Designing a nanobody against an Actinomycetes VOC family protein

A phenylalanine on one of the target's strands offers its aromatic ring to an approaching binder, with hydrophobic strand residues and acidic loop residues nearby. The target is a VOC family protein from Actinomycetes, possibly one domain of it, and the binder is a 120-residue nanobody. All structures and outcomes here are computed, and none comes from an experiment.

Target sequence: MIPFDTPDPRRLARWWADRLGAEVVLDADGFFCILAVPGWSTNLGFQLVESPTAGKNRVHLDLGWDEGQEREQGVAAWVDAGAEHLGQRGEADFHWDTFADPDGNQFCISSAH

Starting nanobody: QVQLQESGGGLVQAGGSLRLSCAASGSLFSYDLLGWYRQAPGKEREQVAGINRDGSTAYADSVKGRFTISRDNDTVYLQMNSLKPEDTAVYYCAAIEFLTGGRPKLYYYWGQGTQVTVSS

Backbone model:
Amino acid sequence: MIPFDTPDPRRLARWWADRLGAEVVLDADGFFCILAVPGWSTNLGFQLVESPTAGKNRVHLDLGWDEGQEREQGVAAWVDAGAEHLGQRGEADFHWDTFADPDGNQFCISSAH
Amino acid sequence: QVQLQESGGGLVQAGGSLRLSCAASGSLFSYDLLGWYRQAPGKEREQVAGINRDGSTAYADSVKGRFTISRDNDTVYLQMNSLKPEDTAVYYCAAIEFLTGGRPKLYYYWGQGTQVTVSS
């Protein structure tokens, strides 16, 4: 399991569940939530920490766009859901978009192979 | 499985302090989450403090700045300062494990509880 520190485990877990098509499978009175993502071999955790460490996260998720997802529509959908779009990165042969989740955790989405 | 026994409850005047202890029959470091819960008459049991495996702590809003959870190998503590009549309840310690073989599941190990009464 990969835990996130968050001041609101239920809010962040539900947000990621919506974005990843996943389920919150455990909820320890809002102090800890566990998210099961279809096709993943590990779960995401969300542990209650009132003042998480500030700054850029030292580990981040690298996700793929869904098969056939048009990039600009995908970016708009994530922003409408509450992500902050931080920009497109990369070179001509390989690009990704960097986002922050509602807690400011940075993650990337790139084209699927 | 672990057995838990709370102690340190009692009657205290408002503004006073108590320290609750919870003795375990084994090591507490094998559990994913340790917690203190309370239940007042006619109310649902609520978590008031938790400590994660990595030692990070969290508190209910009603007790922040007044209560402190801590642990050692076989004991978990709740230091309660600036007590209010609203803190009157039976206090339970809990050890919690996440069972992740097959379908994920929470398993709670409860103490028997200790009464805390705060007089005005």

Numbering runs sequentially along each chain, without an antibody scheme. At the start, the binder's CDR3 loop lays F98, P104 and L106 over a hydrophobic patch that includes target V25, L26, A28, F32 and I34. CDR2 meets target F31, Q47 and L48. In the framework, Y37 hydrogen-bonds to target D29, and K64 forms a salt bridge with target E50. Each round tests substitutions on the baseline, the best design so far.

Round 1. Problem: What does N52S+S56V+P104R do, spanning CDR2 and CDR3? Solution: It is predicted to destabilize the complex and is dropped. In the baseline, binder N52 rests on target Q47, S56 grazes target V49, and P104 covers target V25 and L26. A charged arginine may suit that hydrophobic spot poorly, but the variant cannot be placed reliably, so its contacts offer no explanation.

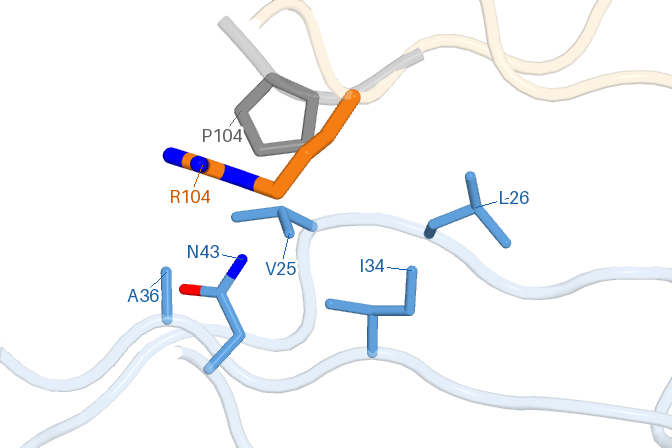
P104R is shown with the old side chain in gray, the new one in orange, and target V25, L26, I34, A36 and N43 in blue. Here and below, any dashes link polar atoms that lie close in one sampled model; the text counts only contacts that most of the models share.

Round 2. Problem: How does F98W+L99D in CDR3 fare? Solution: The pair is predicted to stabilize the complex and enters the baseline. F98 lay against target M1, F32 and I34, whereas tryptophan covers L26, A28 and F32. Binder position 99, previously free, now brushes target L26 and I34, and binder D54 no longer sits near the like-charged target D5. The broader ring may fit the patch better, though neither substitution is tested alone.

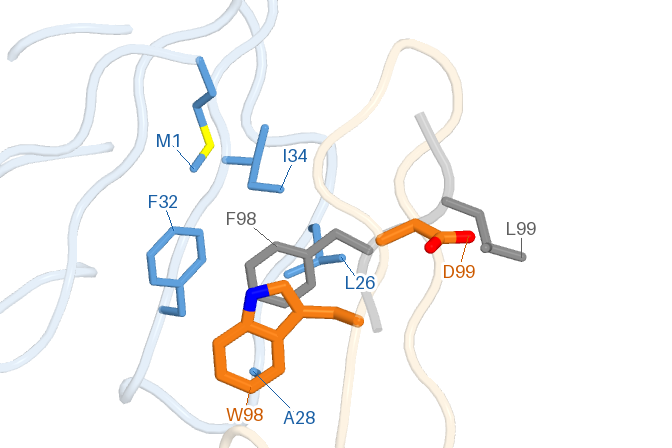
F98W+L99D is shown with target M1, L26, A28, F32 and I34.

Round 3. Problem: What follows from G101Y+G102L+Y108R, all in CDR3? Solution: A more stable complex is predicted, and all three carry forward. Neither glycine had a lasting contact. Both replacements make backbone hydrogen bonds to target N43, and L102 also leans on target T42. At binder position 108, a hydrogen bond to target D29 becomes a salt bridge. The new loop contacts and the charge pairing could both contribute.

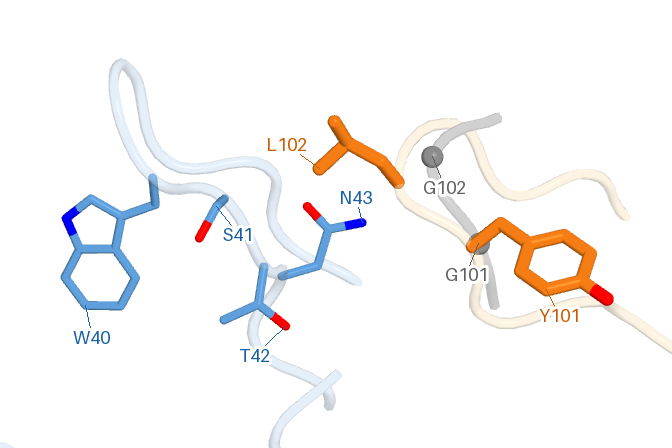
G101Y+G102L appears beside target W40, S41, T42 and N43.

Round 4. Problem: How does the complex respond to S56P+T57R+P104F, in CDR2 and CDR3? Solution: The set is predicted to destabilize it, so the baseline stays. Binder position 56 shifts from target L48 to V49, and R57 only skims target E50, forming no salt bridge. F104 reaches target N43 but gives up L26. Binder N52 also loses target F31 and its hydrogen bond to the L48 backbone, suggesting that CDR2 sits less well.

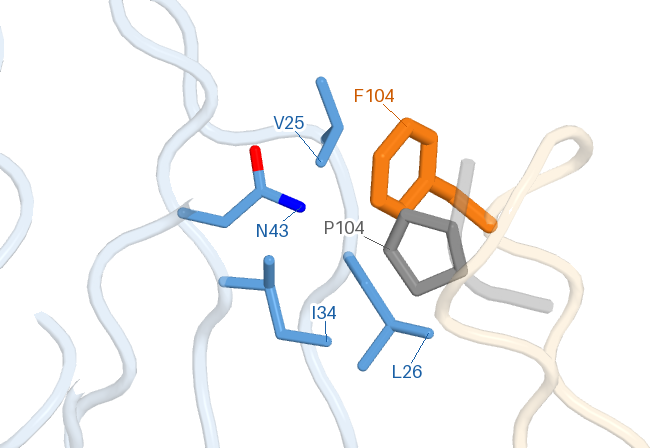
P104F is drawn with target V25, L26, I34 and N43.

Round 5. Problem: What is the effect of K105V+R108Y in CDR3? Solution: It is predicted to destabilize the complex greatly and is discarded. Binder position 105 scarcely meets target L26 with either side chain. Tyrosine at 108 turns the salt bridge with target D29 back into a hydrogen bond, and CDR2 loses packing against target F31 and L48. The missing charge pair is a likely cause, although the two substitutions are not separated.

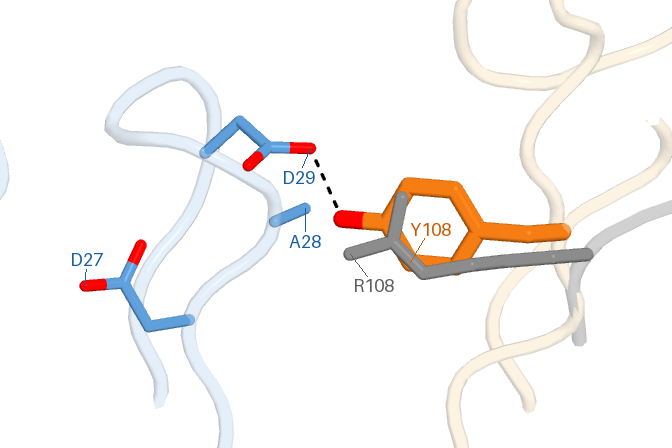
R108Y is shown near target D27, A28 and D29.

Round 6. Problem: Where does D54R+P104N, in CDR2 and CDR3, lead? Solution: Strong destabilization is predicted, and the baseline holds. Binder D54 had only glancing contact with target L48 and V49, while arginine gains a salt bridge to target D5. However, N104 lets go of target L26, and binder Y101 and L102 lose their backbone hydrogen bonds to target N43. The new charge pair apparently cannot make up for a loosened CDR3.

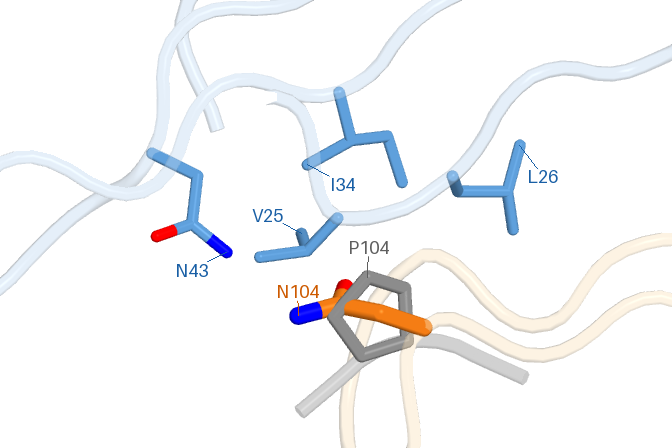
P104N appears with target V25, L26, I34 and N43.

Round 7. Problem: What happens with N52F+S56G in CDR2? Solution: This pair is predicted to stabilize the complex and is kept. Binder N52 touched target F31 and hydrogen-bonded to the L48 backbone. Phenylalanine gives up that bond but nestles among target F31, F32, Q47 and L48. Glycine drops the contact of S56 with target L48, which binder A58 now meets, and binder D54 hydrogen-bonds to target Q47. Aromatic packing plausibly outweighs the losses, which include the bond from binder Y101 to target N43.

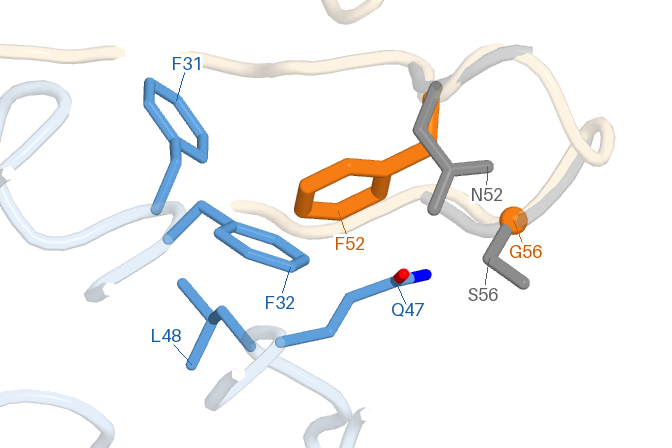
N52F+S56G is shown with target F31, F32, Q47 and L48, with the old binder laid onto the new pose.

Round 8. Problem: How does A58V+R108S, in CDR2 and CDR3, compare with the baseline? Solution: It is predicted to destabilize the complex and is set aside. Valine touches target F31 and L48 just as alanine did, while the short, neutral S108 loses the salt bridge to target D29 and finds no replacement. As in round 5, removing this arginine seems the likelier cost.

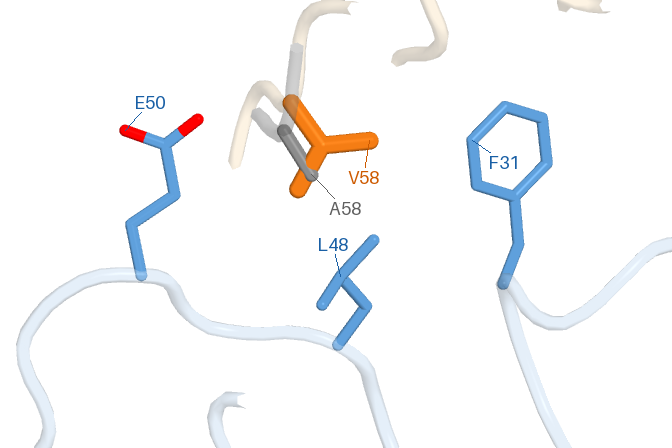
A58V is drawn beside target F31, L48 and E50.

Round 9. Problem: What does I96L+Y107T do in CDR3? Solution: Predicted stability is about the same, so the baseline remains. Binder I96 grazes target D29, and leucine grazes both A28 and D29. Position 107 has no lasting contact either way. With only small gains and losses elsewhere, these peripheral substitutions appear to be tolerated.

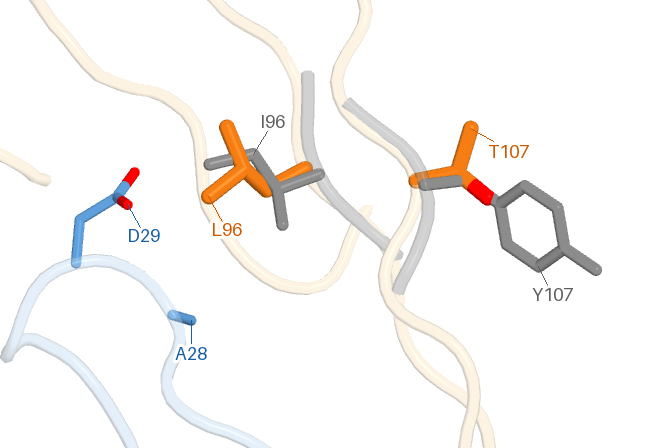
I96L+Y107T is shown with target A28 and D29.

Round 10. Problem: What comes of D54S+L102Y, in CDR2 and CDR3? Solution: The pair is predicted to destabilize the complex severely and is dropped. Serine loses the hydrogen bond from D54 to target Q47. Binder L102 lay against target S41 and T42 with a backbone hydrogen bond to N43, and tyrosine keeps none of this. Its ring may fit that loop poorly, but either loss could matter.

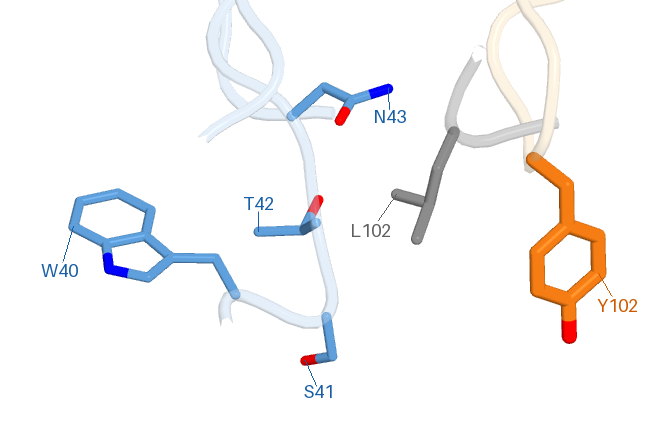
L102Y appears with target W40, S41, T42 and N43.

Round 11. Problem: How does Y31F+I96L+Y107T, in CDR1 and CDR3, turn out? Solution: It leaves predicted stability essentially unchanged and is not adopted. Binder positions 31 and 107 stay clear of the target, while L96 only brushes target A28 and D29. A few contacts shift elsewhere, but comparison with round 9 suggests that the hydroxyl of binder Y31 matters little.

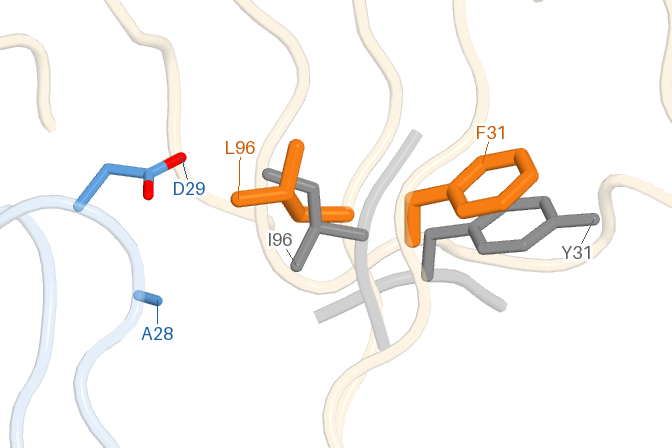
Y31F+I96L is drawn with target A28 and D29.

Round 12. Problem: What about F29S+Y31F in CDR1? Solution: The complex is predicted to be about as stable as before, and the baseline stands. Neither binder position engages the target before or after, which probably explains why even removing an aromatic ring makes little difference.

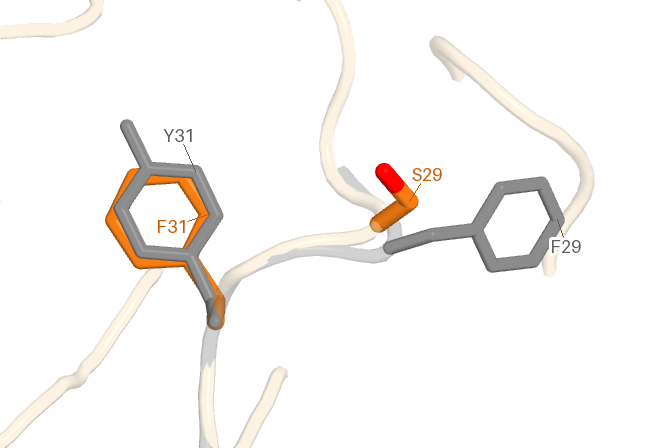
F29S+Y31F is shown, with no target residue close enough to draw.

Round 13. Problem: Which way does F52S+D54M in CDR2 move the prediction? Solution: It is predicted to destabilize the complex and is rejected. Of the contacts F52 made with target F31, F32, Q47 and L48, serine retains only a faint touch on F31. Methionine loses the hydrogen bond to target Q47, and the salt bridge from binder K64 to target E50 also disappears. This side of the interface seems to loosen as a whole.

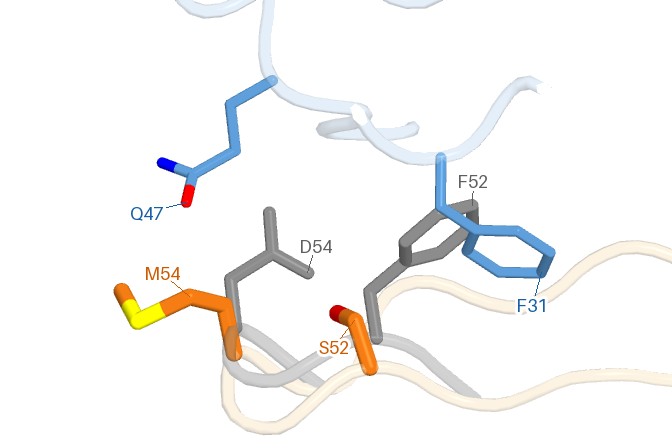
F52S+D54M appears with target F31 and Q47, with the old binder laid onto the new pose.

Round 14. Problem: What results from D54S+P104W, in CDR2 and CDR3? Solution: The prediction is a greatly destabilized complex, so neither is kept. S54 again lacks the hydrogen bond to target Q47. W104 trades target L26 for N43, while binder W98 leaves target I34 and L102 leaves target S41 and T42. The bulky ring may displace its neighbors, or the loop may need proline's rigidity.

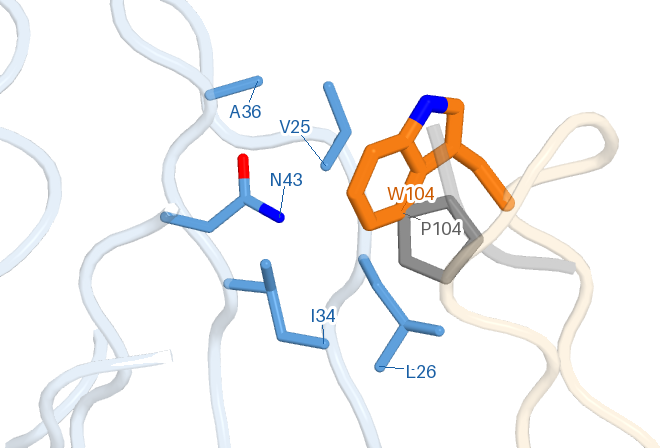
P104W is shown among target V25, L26, I34, A36 and N43.

Round 15. Problem: How does I96S+W98F+R103N in CDR3 perform? Solution: It is predicted to destabilize the complex sharply, and the baseline stays. Before the change, binder W98 covers target L26, F32 and I34, R103 forms a salt bridge with target E23, and I96 skims target D29. The variant has no trustworthy modelled placement, so blaming the smaller ring or the lost charge remains conjecture.

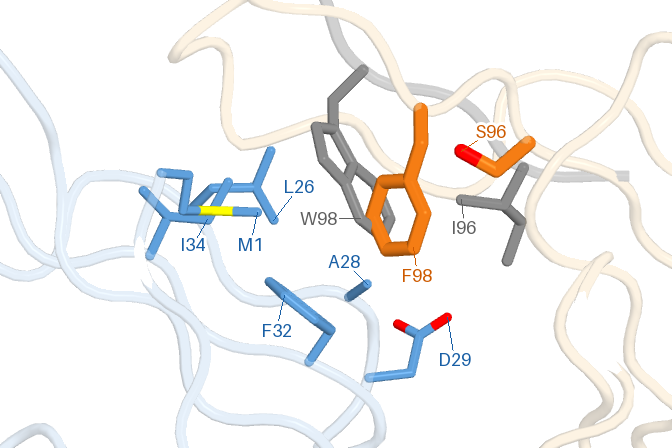
I96S+W98F is drawn with target M1, L26, A28, D29, F32 and I34, with the variant laid onto the earlier design's pose.

Round 16. Problem: What does S30G+Y31F+R53S do, across CDR1 and CDR2? Solution: No appreciable change in stability is predicted, and the baseline is retained. None of these binder positions holds a contact with either side chain. Contacts gained elsewhere, such as binder A58 against target E50, bring no evident benefit.

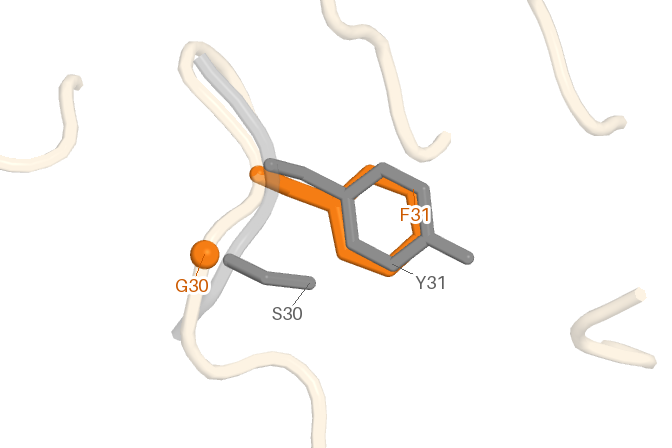
S30G+Y31F is shown, with no target residue within drawing range.

The best design is the one from round 7, carrying N52F+S56G+F98W+L99D+G101Y+G102L+Y108R. It is predicted to form a far more stable complex than the starting nanobody, with moderate confidence in the modelled interface.

Final nanobody: QVQLQESGGGLVQAGGSLRLSCAASGSLFSYDLLGWYRQAPGKEREQVAGIFRDGGTAYADSVKGRFTISRDNDTVYLQMNSLKPEDTAVYYCAAIEWDTYLRPKLYRYWGQGTQVTVSS

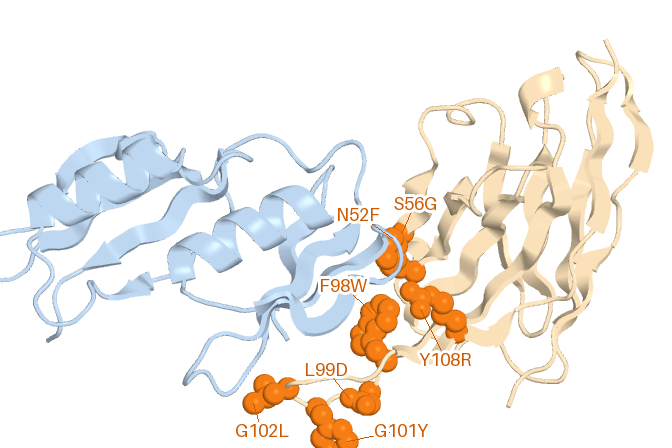
The whole final complex shows the target in pale blue, the binder in pale orange, and side chains that differ from the start as orange spheres.

The predictions favor a binder that covers the target's strands with hydrophobic side chains. That means phenylalanine at 52 against target F31, F32 and L48, tryptophan at 98 over target L26, F32 and I34, and P104 and L106 around target L26. They also favor leucine at 102, bonded through its backbone to target N43, and aspartate at 54, bonded to target Q47. Positive side chains meet the surrounding acids: binder R108 pairs with target D29, R103 with target E23, and K64 with target E50. Of these pairs, the one at 108 has the most support.

Because substitutions always come in groups, these preferences are inferences. The predictions argue against shrinking the aromatics at 52 and 98, removing the charge at 108, putting tyrosine at 102, or replacing D54 or P104, where every attempt belongs to a losing variant. The substitutions tried at binder positions 29, 30, 31, 53 and 107 offer little either way.